# Shaping an antibody interface against a RepL domain protein

The starting design is an antibody Fv that sits against a helix and neighbouring loops of its target, a plasmid replication protein RepL domain-containing protein from Bacillota. Every structure and binding outcome here is a computer prediction, with nothing measured at the bench.

Target: MYWAAIIRETFSKLYKDNINGAGYRVFFFLCSEANIDTNIASVSQKRIAEVLGMNKSTVSKAIHLLLDDQYLARTSSGFMINPNLIYAGKGYENEREALREDFSDNLTKIGINQKFELDEETGQLEEPFR

Starting design: VH: EVKLLESGPGLVQPSQTLSLTCTVSGFSLTSFSVSWVRQPPGKGLEWIAAIRHNGIKEYNSALKSRLSINRDTSKSQVFLKMNSLQTEDTAIYFCTRWRRSYALDYWGPGTMVTVSS VL: DIQMTQSPPSLSASLGDKVTITCQASQDVLNYLAWYQQKPGKAPRQLIRYVSKLSLGTPSRFSGSGSGRDFSFSISNVASEDIASYYCLQNVDLTTFGAGTKLEIK

The predicted pose of the binder on its target:
């Protein structure tokens, strides 16, 4: 599959969070590497640095920003792209719902509250407490 | 419309194996987890097992050695087995839908299981 | 495993009262805390999820608060239809119910 689904509100989050240029480059690279079934990009920070022509500290800071704003969650096998924002596969409803649950589980495993979730009825990113 | 319905034997004898089936509709077992919760007469609610959307199985630690949960996603069914039944296993058994952000949001009506000789 | 200590085990209230039920978890539950109502002979009904978010159809006189390990559930303006047992639940690591609180109207 050479298509991915992006939630329209993801564009708004991207410009409002104002992640820096390195952050955008790293994020889009990870999205391009994500497995279509799992939303996980299995790449090392060293490999990211090599492909993007960035030094290691720049990649590390970019990953930190992406994790803090929950564009990514850390997993045992790589970085999971947040399926509330982007689905690397076809984006069928049941598959999206299952991946969103997987993302929530990856955050919970390391003691982190999920900061937002997609409301599929409205297309908005909502805070879980609301 | 989301529905869950339990089915089971009603009356069983001590030392036998309990087999329960939860039949669901209105959602996919690959998107939501299903949990089993029991309630002995006059007592509180006790979570006993779950099978996650991805097939991971979870069990109440005190009961784990006697429990087995399985599913058939194509038939929308979840199965619970409990070995070595005792009279204190007498309870209403519920199946219920689970997702982390929603907790246990939809419940079946429950099925009474009586363990008596 | 996470233990949930729910208090009190029973309450007696008059119509119109405000009542409060508490739950304490043995460890942080990351706000994955819900409250259930069960009327005699019925399956439980979710009233509140995620500490304070009212589930669909829950009257606004029900409320939840707390964080970390310590949580409260309140009914303002108690009505006769509120006669039930109430349970807290954590769902961060496995699932654990509190022991329950039986509410009676005197």
């Amino acid at each position: 599959m050479y298509w991915a689904a992006i939630i329209r509100e993801t564009f708004s989050k991207l410009y409002k969070d104002n992640i820096n240029g390195a952050g955008y480059r790293v994020f889009f690279f990870l999205c391009s590497e994500a497995n279509i079934d799992t939303n996980i990009a299995s790449v090392s920070q060293k490999r990211i640095a090599e492909v993007l022509g960035m030094n290691k500290s720049t990649v590390s800071k970019a990953i930190h920003l992406l994790l803090d704003d929950q564009y990514l969650a850390r997993t045992s096998s790589g970085f999971m792209i947040n399926p509330n924002l982007i689905y690397a596969g076809k984006g069928y409803e049941n598959e999206r719902e299952a991946l969103r649950e997987d993302f929530s589980d990856n955050l919970t495993k390391i003691g982190i509250n999920q900061k937002f979730e997609l409301d599929e009825e409205t297309g908005q990113l909502e805070e879980p407490f609301r | 419309e989301v529905k869950l319905l339990e089915s089971g034997p009603g009356l069983v004898q001590p030392s036998q194996t309990l087999s329960l089936t939860c039949t669901v509709s209105g959602f996919s077992l690959t998107s939501f987890s299903v949990s089993w919760v029991r309630q002995p007469p006059g007592k509180g609610l006790e979570w006993i097992a779950a099978i996650r959307h991805n097939g991971i199985k979870e069990y109440n630690s005190a009961l784990k050695s006697r429990l087995s949960i399985n599913r058939d996603t194509s038939k929308s069914q979840v199965f619970l087995k409990m070995n070595s039944l005792q009279t204190e296993d007498t309870a209403i058994y519920f199946c219920t839908r689970w997702r982390r952000s929603y907790a246990l949001d939809y419940w079946g009506p429950g099925t009474m299981v009586t363990v008596s000789s | 495993d996470i233990q949930m200590t729910q208090s009190p085990p029973s309450l007696s209230a008059s119509l119109g009262d405000k009542v409060t039920i508490t739950c304490q978890a043995s460890q942080d539950v990351l706000n994955y805390l819900a409250w259930y109502q069960q009327k005699p002979g019925k399956a439980p009904r979710q009233l509140i999820r995620y500490v304070s978010k009212l589930s669909l159809g829950t009257p606004s006189r029900f409320s939840g608060s707390g964080s970390g390990r310590d949580f409260s559930f309140s009914i303002s303006n108690v009505a006769s239809e509120d006669i039930a047992s109430y349970y807290c639940l954590q769902n961060v690591d496995l699932t654990t119910f509190g022991a329950g609180t039986k509410l009676e109207i005197k």

Numbering runs sequentially along each chain. The heavy chain faces the acidic helix: its S31 hydrogen-bonds to target N94, its H53 to target A98 and D102, and its R52, R99 and R100 form salt bridges with target E101 or D105. Light-chain L30 lies against target T108, G111 and N113, while light-chain N31, Y50 and K53 cover the target's tail, P128 to R130.

## Heavy-chain S31H + light-chain Y32A

Do these swaps compromise predicted binding relative to the starting design? Yes, severely. Beforehand, heavy-chain S31 hydrogen-bonds to target N94, and light-chain Y32 only grazes the target. Afterwards the antibody cannot be placed reliably, so the contacts cannot show which swap does the harm. The start remains our working design.

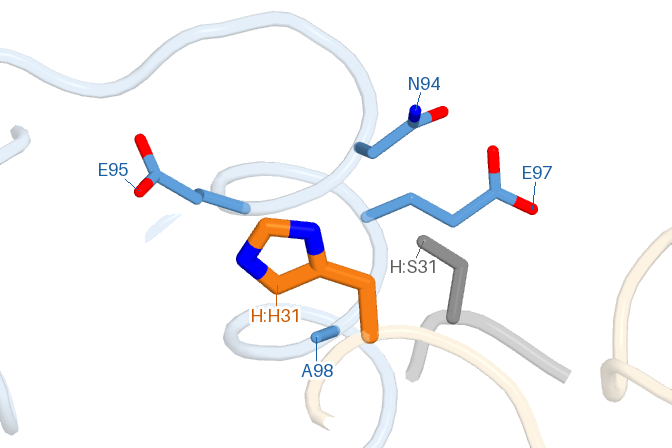
Heavy-chain S31H beside target N94, E95, E97 and A98, with the old side chain gray, the new one orange and target residues blue. Each close-up shows one of several predicted models, with close polar atoms joined by dashes; only those that persist from model to model count as bonds in the text.

## Heavy-chain H53R + R100N

Is this design predicted to be a better binder, a worse one, or equivalent? Much worse. It replaces a histidine fitted against target A98, E101 and D102, and an arginine paired with target D105. No dependable pose emerges, perhaps because two holds on the helix change at once.

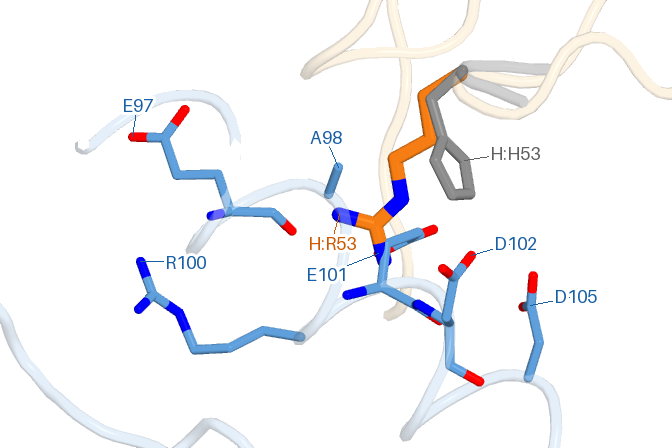
Heavy-chain H53R, laid onto the earlier design's pose, near target A98, E101 and D102.

## Heavy-chain S31R + R100Y

Is this pair predicted to bind more strongly? No, it appears comparable, and we leave it behind. Heavy-chain R31 trades hydrogen bonds to target N94 for packing and a salt bridge with target E95. Heavy-chain Y100 gives up the salt bridge to target D105 but lies along the helix, hydrogen-bonding to D105 and T108. The gains and losses plausibly cancel.

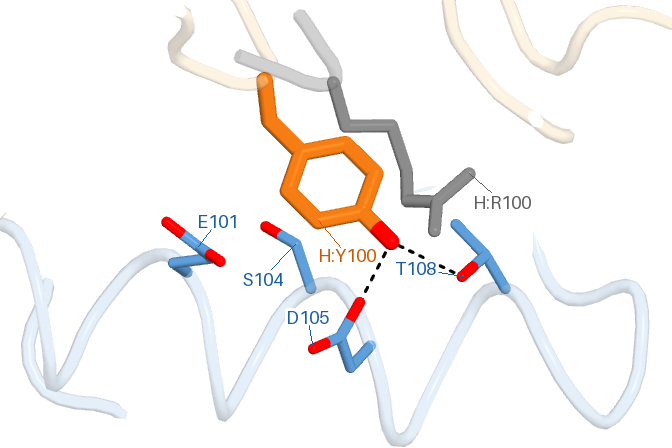
Heavy-chain R100Y with target E101, S104, D105 and T108.

## Heavy-chain H53V + light-chain L30Y

Does predicted binding suffer with these swaps? Yes, greatly. Valine cannot make the side-chain hydrogen bonds of heavy-chain H53, and tyrosine may crowd the spot where light-chain L30 meets target T108, G111 and N113. Both explanations are inferences, since the design finds no convincing placement.

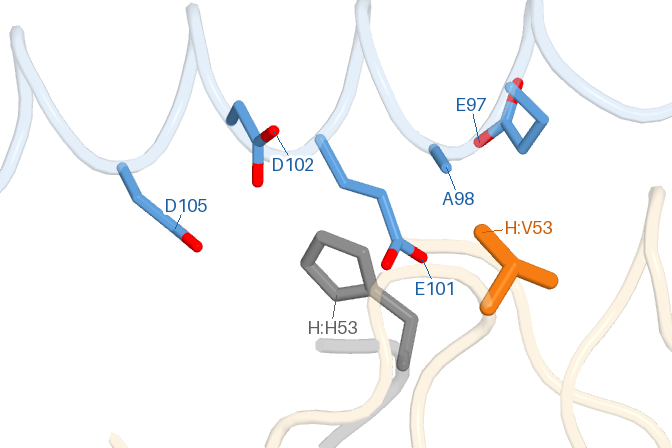
Heavy-chain H53V near target A98, E101 and D102.

## Heavy-chain S31R + S101R

How should we rate two added arginines: better, worse or equivalent? Far worse, by prediction, with no trustworthy pose. Heavy-chain S101 only brushes target E117, and a long arginine may not fit there despite its complementary charge. S31R is tolerated alongside R100Y, which casts suspicion on S101R without isolating it.

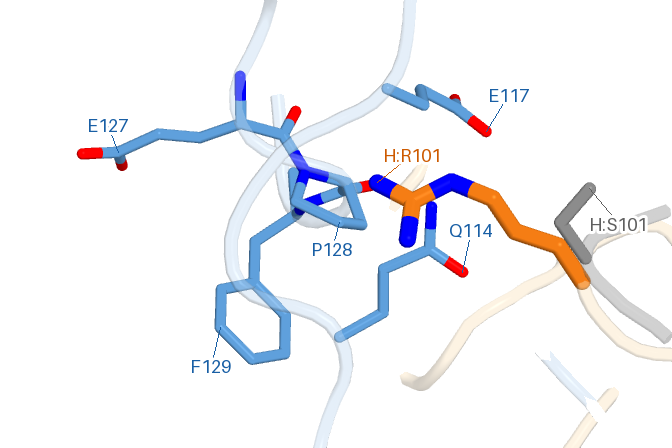
Heavy-chain S101R, laid onto the earlier design's pose, near target Q114, E117 and P128.

## Heavy-chain N54R + light-chain S52K

Should we expect stronger binding from this pair? Yes, the prediction improves. Heavy-chain N54 hardly reaches target D102, whereas the longer, positive arginine forms a salt bridge with it. Light-chain position 52 goes from skimming target F129 to resting against R130, and heavy-chain R100 gains a hydrogen bond to target T108. Charge pairing may help, though the swaps share the credit. This becomes the working design.

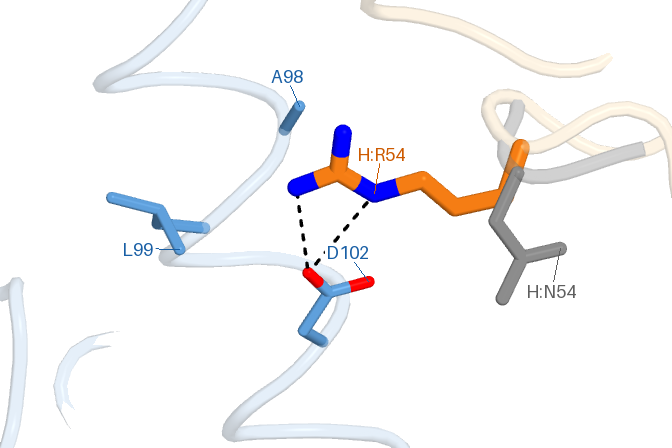
Heavy-chain N54R with target A98, L99 and D102.

## Heavy-chain S101T + light-chain Y32L

Do these swaps weaken the working design's modelled binding? No, they improve it, and both carry forward. Heavy-chain S101 now hydrogen-bonds to target E117; threonine keeps that bond and, with its extra methyl group, adds packing. Light-chain position 32 touches the target only lightly before and after. The closer fit at E117 may help offset the loss of heavy-chain R100's hydrogen bond to target T108.

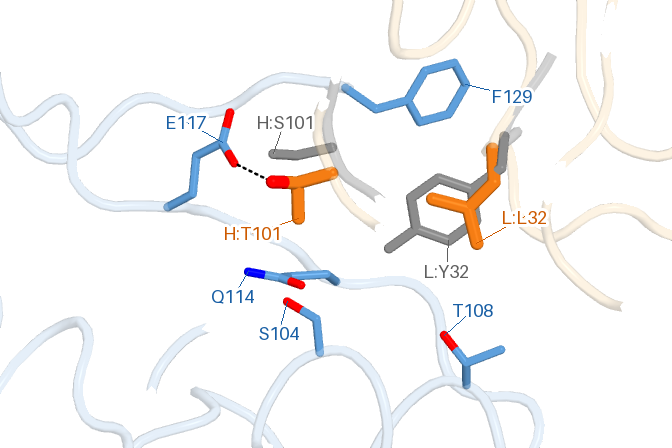
Heavy-chain S101T + light-chain Y32L with target T108, Q114, E117 and F129.

## Heavy-chain F32I + light-chain Y50N

What does replacing two aromatic rings give: a better, worse or equivalent binder? A better one, as computed, and our next working design. Heavy-chain I32 keeps the packing against target E97. Light-chain Y50 simply leans on target P128, while asparagine also hydrogen-bonds to its backbone and contacts F129.

Elsewhere, heavy-chain R54 adds a salt bridge to target E95, and heavy-chain S28 and T101 gain packing, although light-chain K53 loses a salt bridge to target E126. The smaller side chains may let the whole interface settle.

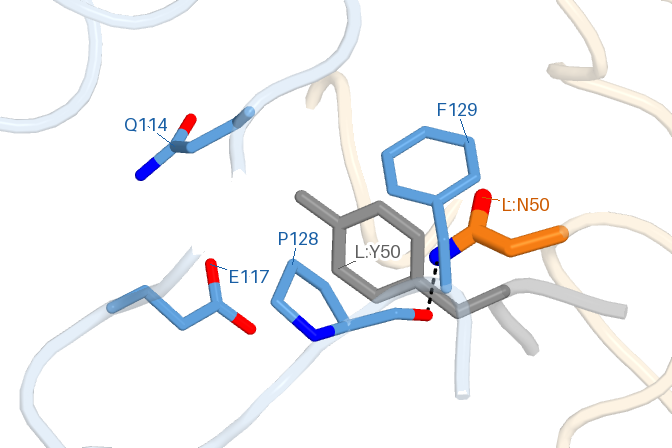
Light-chain Y50N beside target P128 and F129.

## Heavy-chain H53M + light-chain K52I

Is this design predicted to hold the target more tightly? No, it appears weaker. Methionine preserves packing against target A98 and E101 but loses histidine's hydrogen bonds to the A98 backbone and D102. Light-chain I52 rests on target R130, which the lysine by now only grazes. Packing seems a poor substitute for those polar contacts, though either swap could contribute.

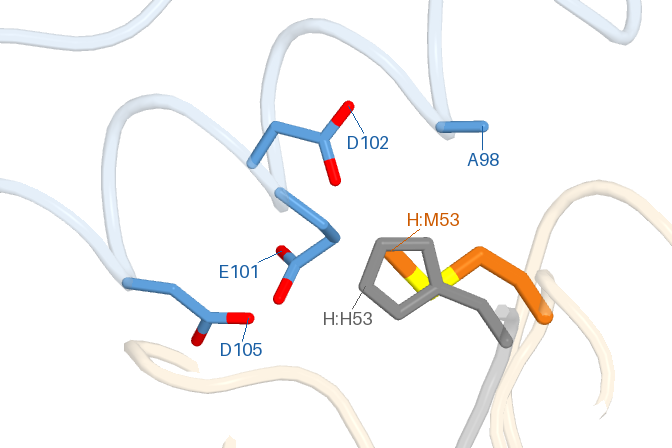
Heavy-chain H53M with target A98, E101 and D102.

## Heavy-chain S28D + light-chain L30V

Does this pair cost any predicted binding? No, it matches the working design, which stays in place. Heavy-chain D28 touches target N94 as serine does. The shorter light-chain V30 loses target T108 but keeps G111 and its backbone hydrogen bond to N113. Light-chain L32 picks up T108 and light-chain N31 bonds to N113, so the neighbours may compensate.

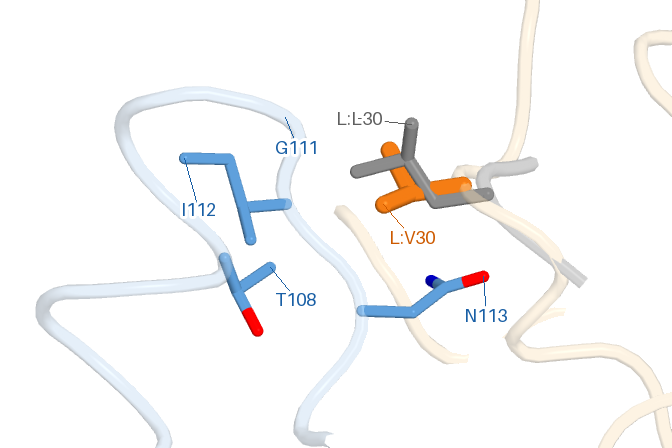
Light-chain L30V with target T108, G111 and N113.

## Heavy-chain R52F + light-chain L32Y

Better, worse or equivalent: where does this design fall? It is predicted to be far worse. Heavy-chain R52 forms a salt bridge with target D105, whereas the uncharged phenylalanine finds no lasting contact. Light-chain L32 now sits against target F129, and the restored tyrosine only skims it. Heavy-chain S28 and T101 also lose packing, and new contacts from heavy-chain R99 and light-chain N31 apparently cannot make up the difference.

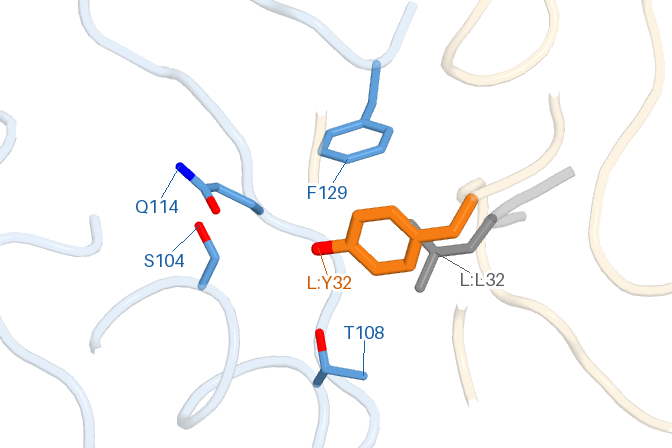
Light-chain L32Y among target S104, T108, Q114 and F129.

## Heavy-chain S28N + R52K

Is stronger binding predicted here? No, it looks about the same, and neither swap is kept. Heavy-chain N28 maintains contact with target N94, and heavy-chain T30 adds a hydrogen bond to it. Heavy-chain K52 scarcely reaches target D105, so that salt bridge is dispensable in this design. The retained positive charge or the new hydrogen bond may cover the loss.

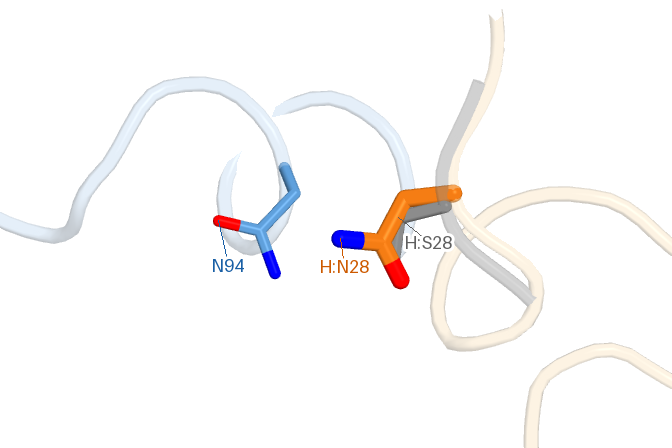
Heavy-chain S28N beside target N94.

## Heavy-chain S31Q + light-chain L30I

Do these swaps undermine computed binding? No, they tie with the working design, which we retain. Heavy-chain position 31 shifts its hydrogen bond from the backbone of target N94 to that of E97 and adds packing with E95, while heavy-chain S28 loses N94. Light-chain I30 reproduces leucine's contacts, as suits a hydrophobic side chain of the same size.

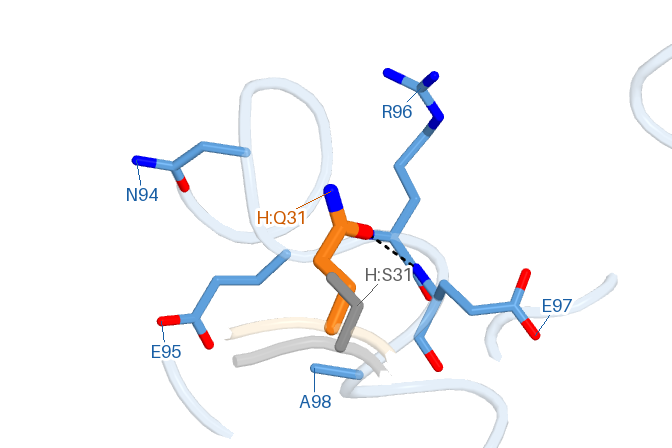
Heavy-chain S31Q with target N94, E95 and E97.

## Heavy-chain I32L + Y102I

Would you call this a better, worse or equivalent binder? The prediction says worse. Heavy-chain Y102 lies against target E117 and hydrogen-bonds to it; isoleucine, lacking both ring and hydroxyl, makes no stable contact. Heavy-chain position 32 shifts from target E97 to E101, and heavy-chain R54 and R99 lose their salt bridges to target E95 and E97. Either swap could be responsible.

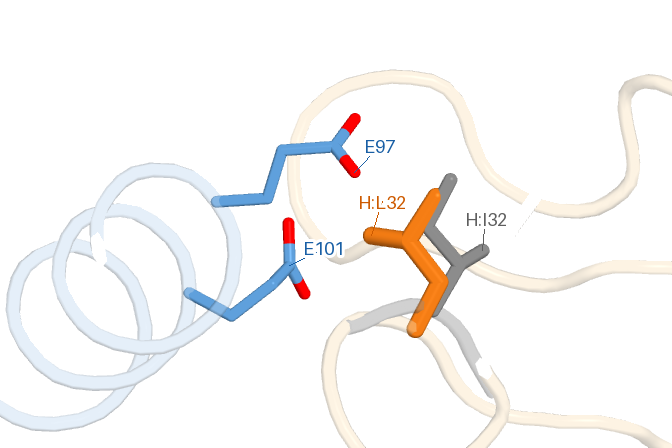
Heavy-chain I32L with target E97 and E101.

## Heavy-chain I32F + light-chain L30Q

Is this combination expected to bind more strongly? No, it appears to bind more weakly. The returning heavy-chain F32 makes only glancing contact with target E97, where isoleucine packs. Light-chain Q30 hydrogen-bonds to the backbone of target T108 but loses leucine's packing there and the backbone bond to N113. A looser fit at both sites may outweigh a new salt bridge between heavy-chain R99 and target E101.

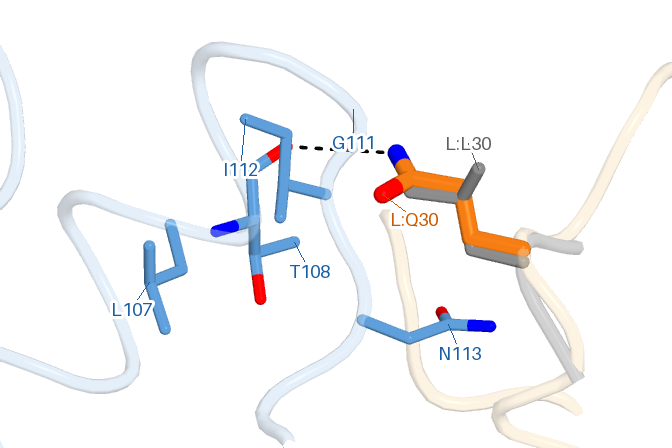
Light-chain L30Q with target T108, G111 and N113.

## Heavy-chain I32T + R99E

Does this pair compromise predicted binding? Yes, by a wide margin. Heavy-chain R99 pairs with target E97 and lies against E101. Glutamate puts a negative charge beside both acids and hardly touches either, which suggests repulsion. Heavy-chain T32 also has little contact with E97, and heavy-chain R54 loses target E95, so the charge reversal may not act alone.

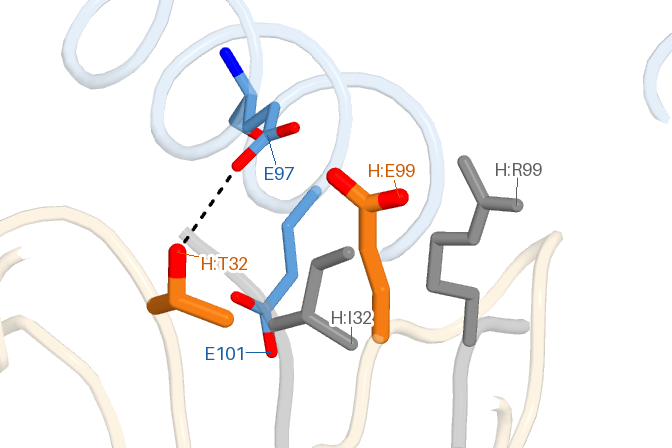
Heavy-chain I32T + R99E with target E97 and E101.

## What the target asks of a binder

The best design carries heavy-chain F32I + N54R + S101T and light-chain Y32L + Y50N + S52K. It is predicted to bind far better than the start, with a confidently modelled interface.

Final design: VH: EVKLLESGPGLVQPSQTLSLTCTVSGFSLTSISVSWVRQPPGKGLEWIAAIRHRGIKEYNSALKSRLSINRDTSKSQVFLKMNSLQTEDTAIYFCTRWRRTYALDYWGPGTMVTVSS VL: DIQMTQSPPSLSASLGDKVTITCQASQDVLNLLAWYQQKPGKAPRQLIRNVKKLSLGTPSRFSGSGSGRDFSFSISNVASEDIASYYCLQNVDLTTFGAGTKLEIK

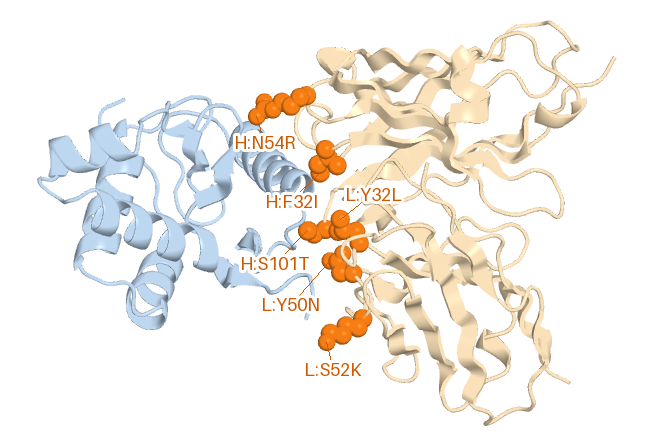
The final complex, with the target pale blue, the binder pale orange and side chains that differ from the start as orange spheres.

The predictions favor positive charge along the target's acidic helix: heavy-chain R54 for E95 and D102, R99 for E97, and arginine or lysine at heavy-chain 52 near D105. Heavy-chain R100 also meets D105, though tyrosine can stand in alongside S31R. Histidine is favored at heavy-chain 53, where it both packs and hydrogen-bonds; every design replacing it fares worse, always with a second swap present. Isoleucine suits heavy-chain 32, while heavy-chain 28 and 31 accept several polar residues.

Beyond the helix, the predictions favor hydroxyl-bearing heavy-chain T101 and Y102 at target E117, an aliphatic leucine, isoleucine or valine at light-chain 30 beside target G111, and compact light-chain L32 and N50 against target F129 and P128.

Because the swaps come in pairs, the cautions are inferences too. The predictions argue against an acid facing the helix, hydrophobic replacements for side chains that bond to target acids, and extra bulk at heavy-chain 101 or light-chain 30.